The site on this HEPN domain-containing protein poses a mixed chemical problem. Its helices expose alanines, leucines and a tyrosine among glutamates, lysines and arginines, so a binder has to cover nonpolar surface while accommodating charges of both signs.

Target sequence: MTKPSDDELKKALAKAAEMRESGVDSDFIAKSLLSLNYRFEVWQKVVDAAKHYLHSGQATHEHAVLVKALRDAEAIDSRNEEHEPPLGLS

Starting nanobody: QVQLQESGGGLVQAGGSLRLSCAASGSISLLVRMGWYRQAPGKQRELVAHSFATGRTNYADSVKGRFTISRDNAKNTVYLQMNSLKPEDTAVYYCNALQYYTDDITEEYWGQGTQVTVSS

Folding the sequences together gives this model.
């Protein structure tokens, strides 16, 4: 899979954010890019926390970090900012 | 959390120049714009200039041609070069930055302000 470089992505996100702030995004490309990128970044934190938890031998601190990351990610997936019950990982 | 630190304010004679600086630090993601606002006693806060992450700039009409905003992305720092200063430029100047994630999730930050006084 070909993906943009970090610099290319930064450039695209900067332009997208400017387009949304100025109201010039009739095809919703900037809206879609910003939303999808934000969700990806939040879920990447879950992936990272899971790796740390497993590498630590399931330590209590890393467990707490993972639980928080999952709650934050689930909150973002709630379309109306309604809070869902946390996952049973805490 | 982003912290903004202004510097460069002071007292200057009419016709003189000052350069303001504002350095951003902390958890910086995408500062879509950084800029300067000012508030004179008894007046509402007003935009002076914005610098966008894309390089675009925007100025209030009252400062066009006299003030120049610039940005150093490596230092997350914005500058305001103020030339041909007038007594009506006297105000507290505030650094402002906008972190933009989505339409529903933005974070706006303000500096403490730096006093600029232009004597006639």
């Amino acid at each position: 899979m070909t993906k943009p470089s970090d610099d290319e992505l930064k450039k695209a996100l900067a332009k997208a954010a400017e387009m949304r702030e100025s109201g010039v995004d009739s095809d919703f490309i900037a809206k879609s890019l910003l939303s999808l990128n934000y969700r990806f970044e939040v879920w990447q934190k879950v992936v990272d926390a899971a790796k740390h938890y497993l590498h630590s031998g399931q330590a209590t601190h890393e467990h707490a970090v993972l639980v928080k990351a999952l709650r934050d990610a689930e909150a973002i997936d709630s379309r109306n900012e309604e809070h869902e019950p946390p996952l049973g990982l805490s | 959390q982003v912290q903004l630190q202004e510097s460069g304010g002071g007292l200057v004679q009419a016709g003189g120049s000052l350069r303001l600086s504002c350095a951003a630090s902390g958890s910086i993601s995408l500062l879509v714009r950084m800029g300067w606002y000012r508030q004179a006693p008894g007046k509402q806060r007003e935009l002076v200039a914005h610098s966008f992450a894309t390089g675009r700039t925007n100025y209030a009409d009252s400062v066009k041609g006299r003030f120049t905003i610039s940005r150093d992305n490596a230092k997350n720092t914005v500058y305001l070069q103020m030339n041909s200063l007038k007594p009506e430029d006297t105000a507290v100047y505030y650094c402002n930055a906008l972190q933009y994630y989505t339409d529903d999730i933005t974070e706006e930050y303000w500096g403490q302000g730096t006093q600029v006084t232009v004597s006639s």

Every structure here is predicted, and every binding outcome is computed from those models, not measured. Each round makes replacements in the template, meaning the best binder so far.

## Round 1: R33Q, Y101D, D103K

Binder R33 and D103 start in salt bridges with target E21 and R20, respectively, while binder Y101 lies against target Y38. What this variant does to predicted binding is reduce it sharply. No reliable pose emerges, plausibly because both bridges are removed and a lysine now faces an arginine. The template stays.

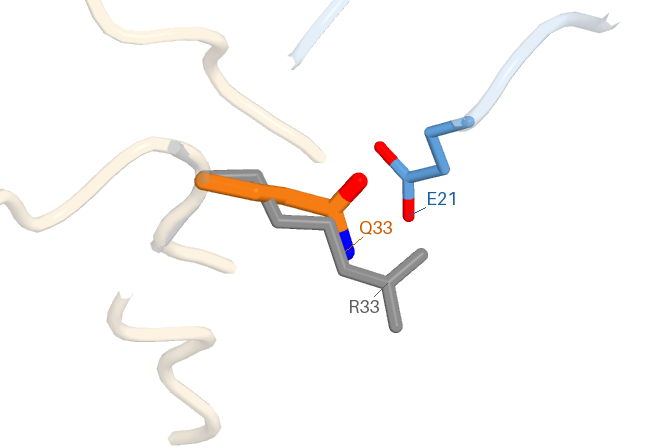
R33Q overlaid on the earlier pose near target E21, with the old side chain gray, the new one orange and target residues blue. These views use one predicted model apiece and draw its polar contacts as dashes; the text follows the consensus of the predictions, so the two can differ.

## Round 2: S29W, L98R

Binder S29 in CDR1 has no consistent contact, and L98 in CDR3 only grazes target E21. Summary for this pair: a predicted improvement, and it becomes the template. W29 rests on target Y38 and E41, while R98 forms a salt bridge with target E21, which binder V32 now also touches. Added burial, charge pairing or both could be responsible.

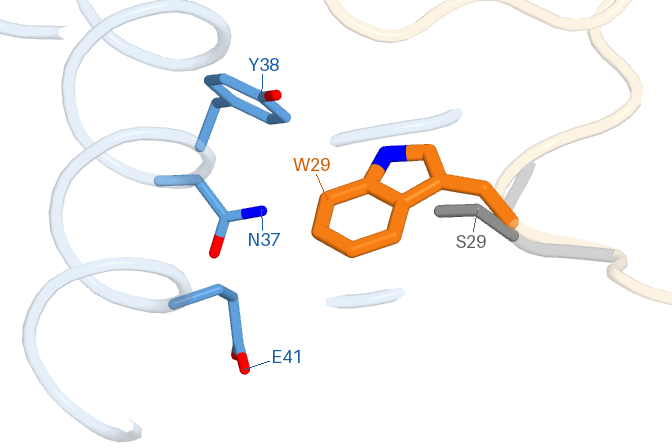
S29W with target N37, Y38 and E41.

## Round 3: T54L, D103W, D104I

In CDR2, T54 sits against target A14, K15 and E18, hydrogen bonding to the last. Binder D103 pairs with target R20, and binder D104 has no regular partner. With these replacements, the modelled hold on the target loosens greatly, and the template stays. The model cannot place the binder reliably; trading polar interactions for hydrophobic bulk is a likely cause.

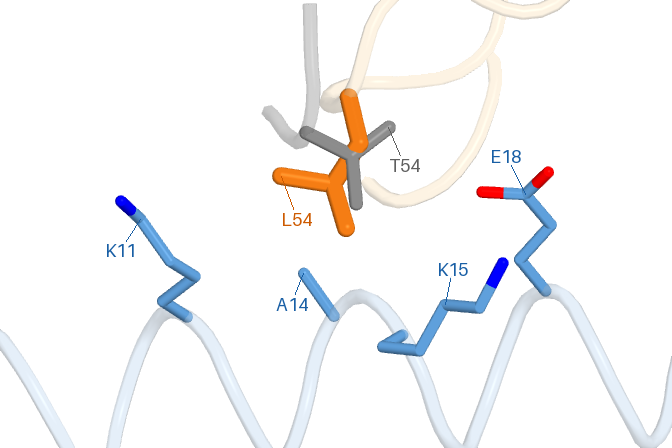
T54L with target K11, A14, K15 and E18.

## Round 4: W29R, T54R

Binder W29 covers target Y38 and E41, and binder T54 occupies the target's A14, K15, E18 patch. When these arginines are modelled, the complex is strongly destabilized, so neither is kept. There is no dependable pose to inspect, but losing the indole or putting positive charge near target K15 could hurt.

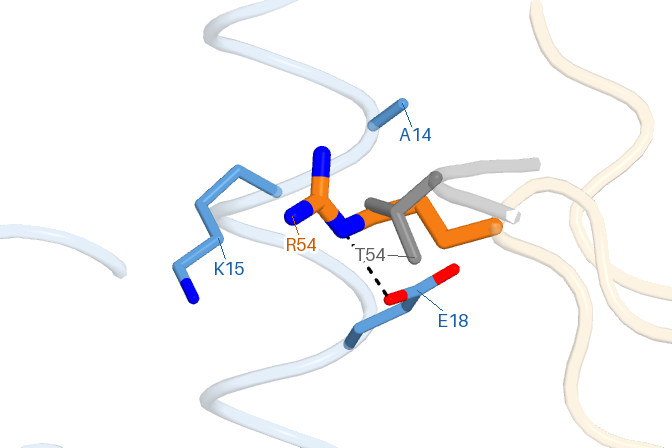
T54R with target A14, K15 and E18.

## Round 5: R56S, D103S

Binder R56 has a salt bridge to target E18 and a hydrogen bond to target S22; binder D103 bridges to target R20. With the serines, predicted association seems to deteriorate, and the template stands. S56 hydrogen bonds to target E18, S103 touches target R20 and K31, and binder Y100 leaves target L34. These neutral contacts probably fail to repay what is lost.

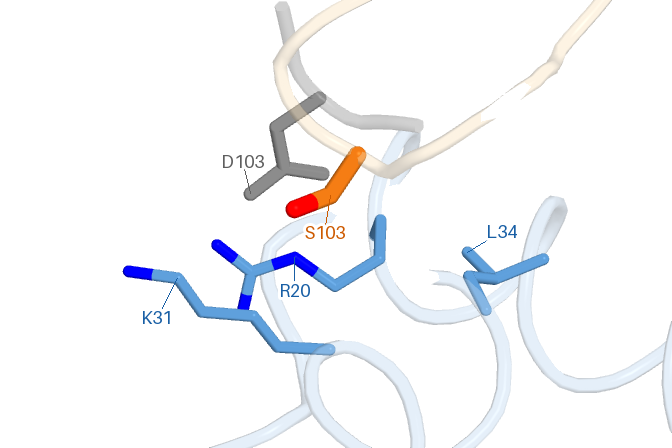
D103S with target R20, K31 and L34.

## Round 6: R98L, Y101L, T102S

In CDR3, R98 pairs with target E21, while Y101 and T102 lean on target Y38. Here's the takeaway: predicted binding deteriorates, so the template stays. L98 touches target E21 without a salt bridge. S102 still meets target Y38, but L101 hardly reaches it and binder W29 moves off it. Both lost charge pairing and thinner coverage of the tyrosine may contribute.

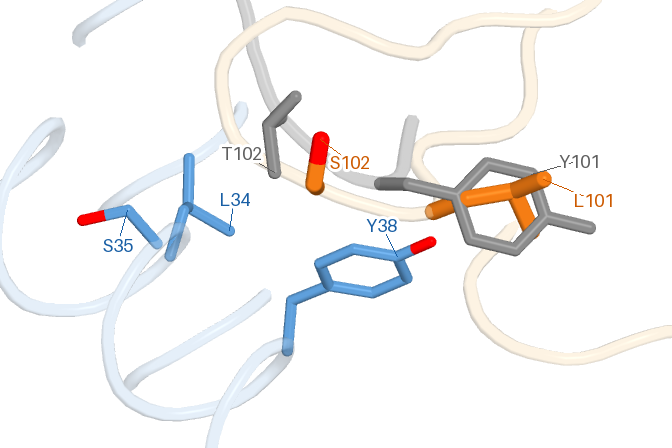
T102S and Y101L with target L34, S35 and Y38.

## Round 7: V32T, R56G, E108D

Binder V32 touches target A17 and E21, binder R56 engages target E18 and S22, and binder E108 makes no lasting contact. This variant's effect on predicted binding is to improve it, making it the template.

T32 keeps target A17, G56 only brushes target E18, and D108 remains unengaged. Binder W29 moves from target Y38 and E41 to K10 and L13, binder L30 gives up target L13, and binder R33 settles against target E21. The rearrangement may outweigh the lost salt bridge, but the contacts don't clearly explain the gain.

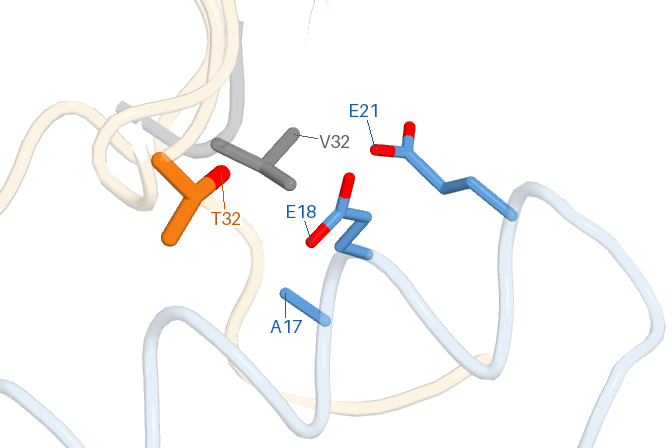
V32T with target A17, E18 and E21.

## Round 8: R33L, T102V

Binder R33 is salt-bridged to target E21, and binder T102 contacts target Y38. Summary for these replacements: a large predicted setback, with no credible pose and no change of template. Leucine cannot pair with a carboxylate, which seems the likelier problem, though losing the threonine hydroxyl may also matter.

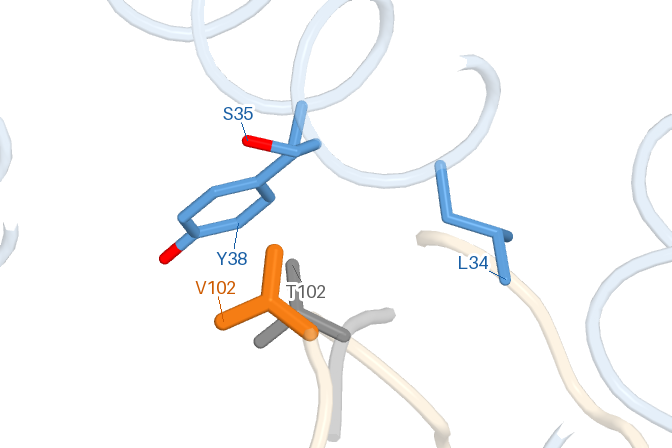
T102V with target L34, S35 and Y38.

## Round 9: L30F, T54R

Binder L30 now touches target K10, while binder T54 still hydrogen bonds to target E18. With these larger side chains, the predicted hold loosens drastically, and the template stays. The binder shifts so that F30 reaches target A17 and E21, and R54 hydrogen bonds to that glutamate's backbone. Binder R33 loses its salt bridge, suggesting that the added bulk displaces a more favorable arrangement.

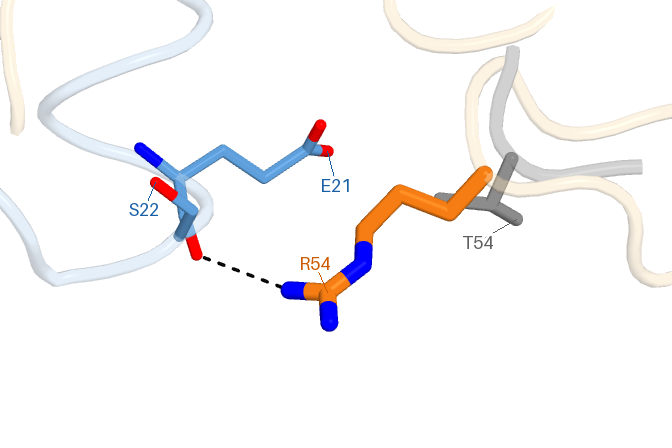
T54R near target E21 and S22, with the old binder overlaid on the new pose.

## Round 10: D103R, D104E

Binder D103 pairs with target R20, and binder D104 skims target N80. When this pair is modelled, the complex is severely destabilized, so it is dropped. In a shifted pose, R103 contacts target Y38 and makes a backbone hydrogen bond to it, E104 grazes it, and binder Y101 loses it. Reversing the charge opposite target R20 may drive the move.

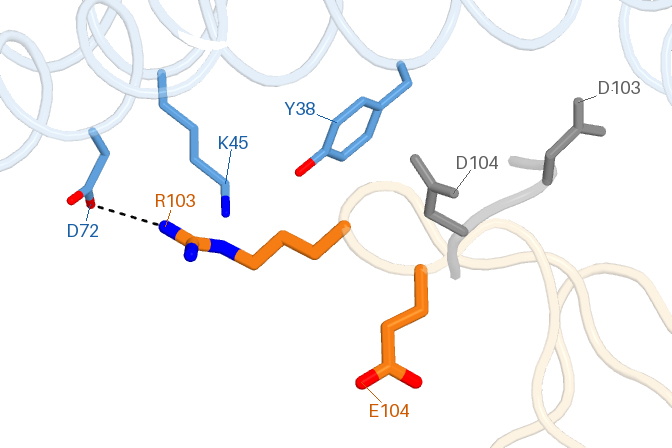
D103R and D104E near target Y38, K45 and D72, with the old binder overlaid on the new pose.

## Round 11: L30I, R33S, D103A

Binder L30 touches target K10, and binder R33 and D103 bridge to target E21 and R20. With these replacements, modelled association seems to deteriorate badly, leaving the template in place. The pose moves: I30 meets target L13, S33 hydrogen bonds to target E21, and A103 touches target R20 and K31. Even the unchanged binder R98 loses its bridge, so the damage probably spreads through the charged network.

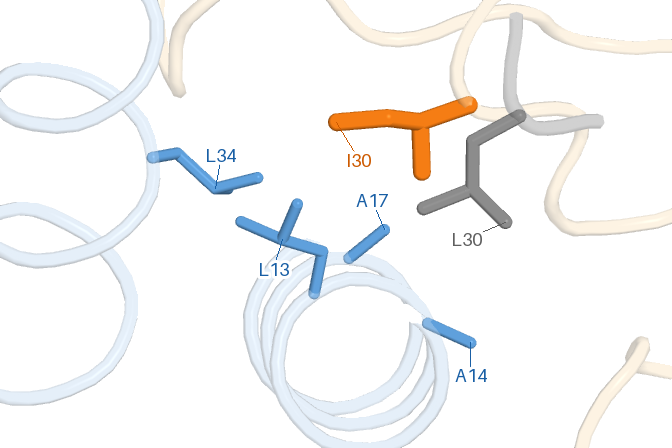
L30I near target L13, A14, A17 and L34, with the old binder overlaid on the new pose.

## Round 12: Y100S, D104S

Binder Y100 spans target A17, R20, E21 and L34, whereas binder D104 barely reaches target N80. The takeaway here is that predicted binding deteriorates, and the template stays. S100 retains only glancing contacts, and S104 brushes target E81. Serine likely leaves the ring's space unfilled and offers little in exchange.

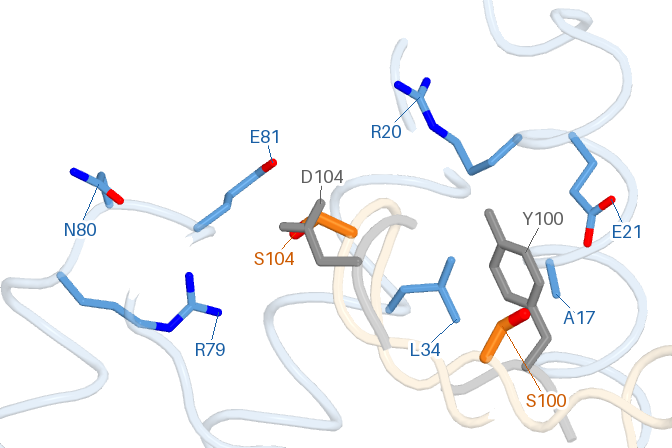
Y100S and D104S with target residues including A17, R20, E21, L34, N80 and E81.

## Round 13: G56R, Y101L

Binder G56 lightly touches target E18, and binder Y101 rests on target Y38. What this variant does to expected binding is reduce it steeply; it yields no trustworthy pose and is set aside. Earlier templates accommodate R56, so suspicion falls on the lost aromatic ring, although arginine may suit this template less well.

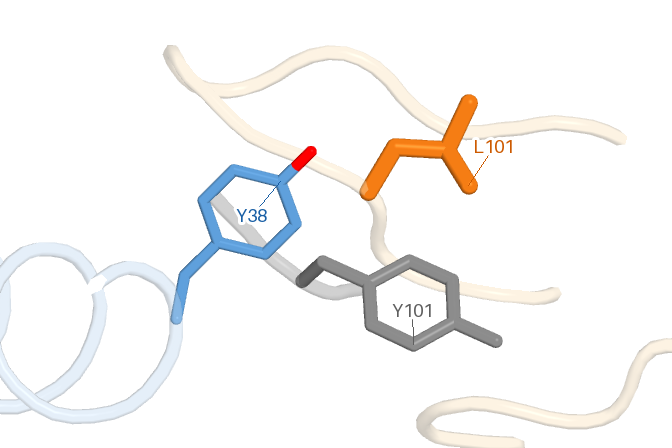
Y101L with target Y38.

## Round 14: T54P, Y100R

Binder T54 supplies a hydrogen bond to target E18, and binder Y100 covers target A17, R20, E21 and L34. Summary for this pair: a computed improvement, carried forward as the template.

P54 still fits against target A14, K15 and E18, and the backbone of binder G56 now hydrogen bonds to that glutamate. R100 keeps target A17 and joins binder R33 and R98 in salt bridges to target E21. Proline may steady CDR2, and arginine, unlike serine, offers both reach and charge, but their shares cannot be separated.

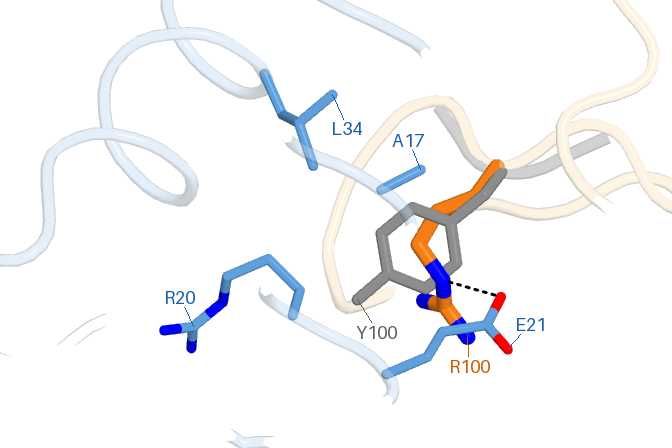
Y100R with target A17, R20, E21 and L34.

## Round 15: L30M, F52L, T102R

Binder L30 skirts target K10, L13 and A14, binder F52 lies over target E18 and E21, and binder T102 meets target Y38. With these replacements, the computed hold loosens greatly, and the template stays. Without a reliable pose, the lost phenyl ring and crowding around target Y38 are only candidate explanations.

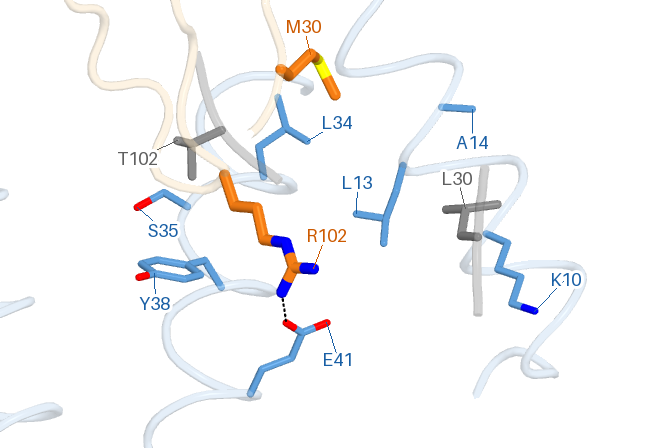
T102R and L30M with target K10, L13, A14, L34, S35, Y38 and E41.

## Round 16: W29K, P54T, Y101R

Binder W29 covers target K10 and L13, binder P54 sits on target A14, K15 and E18, and binder Y101 contacts target Y38. When this variant is modelled, the complex is destabilized, so the template stands. K29 only grazes target K10 and E41, while R101 keeps target Y38. T54 regains its hydrogen bond to target E18 as binder G56 loses its own. Lost tryptophan packing is the most visible suspect.

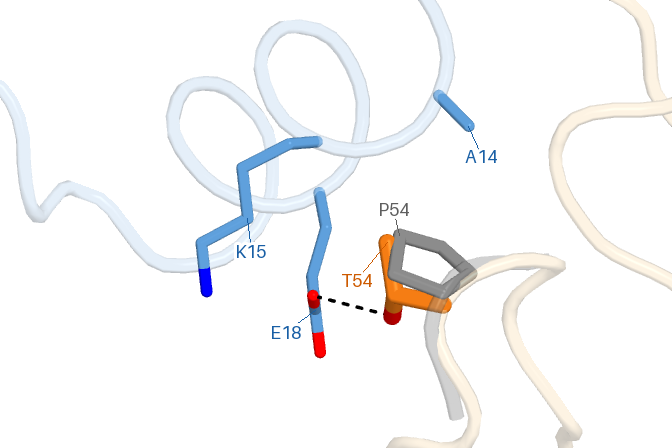
P54T with target A14, K15 and E18.

## Round 17: A53V, R98E

Binder A53 just reaches target A14, and binder R98 pairs with target E21. With this pair, predicted association seems to deteriorate severely, and neither replacement is kept. No convincing pose forms. Repulsion between glutamates is a reasonable explanation, though valine could also crowd the helix.

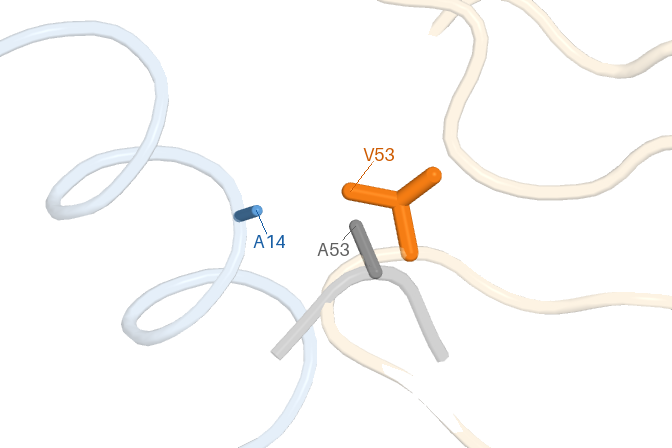
A53V with target A14.

## Round 18: F52H, R98W

Binder F52 covers target E18 and E21, and binder R98 bridges to the latter. Here's the takeaway: modelled binding deteriorates sharply, and the template stays. H52 scarcely touches target E21, and W98 lies against it without balancing its charge. Binder G56 also loses its hydrogen bond and binder W29 leaves target K10, suggesting a wider loosening.

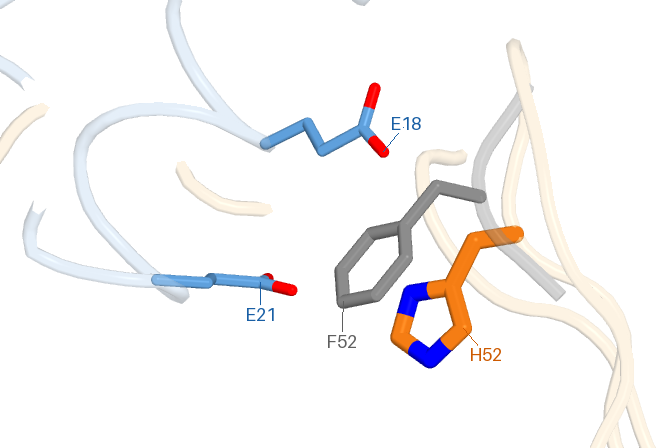
F52H with target E18 and E21.

## Round 19: R33H, D103E

Binder R33 and D103 hold their salt bridges to target E21 and R20. This variant's effect on predicted binding is to reduce it greatly, with no reliable pose, so the template is retained. Histidine is shorter than arginine and mostly neutral, while glutamate keeps aspartate's charge but extends its reach. Either could upset the pairing.

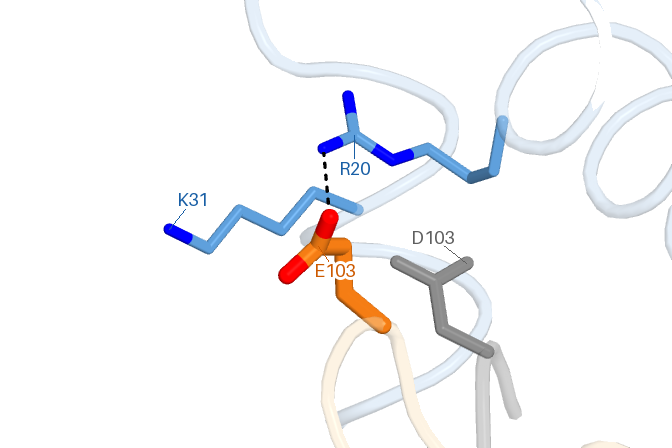
D103E with target R20 and K31.

## What the predictions favor

The best design is the round 14 template, carrying S29W, V32T, T54P, R56G, L98R, Y100R and E108D. It is predicted to bind far better than the start, with moderate confidence in the modelled interface.

Final sequence: QVQLQESGGGLVQAGGSLRLSCAASGSIWLLTRMGWYRQAPGKQRELVAHSFAPGGTNYADSVKGRFTISRDNAKNTVYLQMNSLKPEDTAVYYCNARQRYTDDITEDYWGQGTQVTVSS

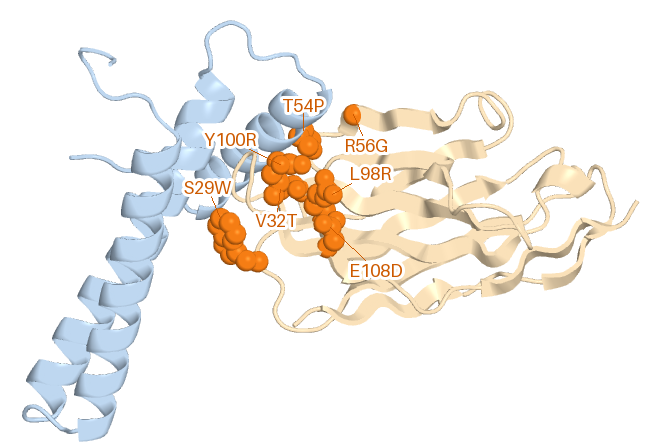
The final complex, with the target pale blue, the binder pale orange and side chains that differ from the start as orange spheres.

Because replacements come in groups, preferences at single positions are inferences. The clearest concerns charge: the predictions favor binder arginines at 33, 98 and 100 around target E21, and an aspartate at 103 opposite target R20. Every variant replacing binder R33, R98 or D103 fares worse.

Around those bridges, the models favor aromatic cover: binder W29 on target K10 and L13, binder F52 over target E18 and E21, and binder Y101, supported by T102 and I105, on target Y38. Compact residues suit the places close to the helix, with binder T32 at target A17, proline or threonine at binder position 54, and binder G56 offering its backbone to target E18.

On the binder, the predictions argue against leucine or arginine at 54, serine at 100, giving up the aromatics at 29, 52 and 101, and above all removing or reversing the charges that face target E21 and R20.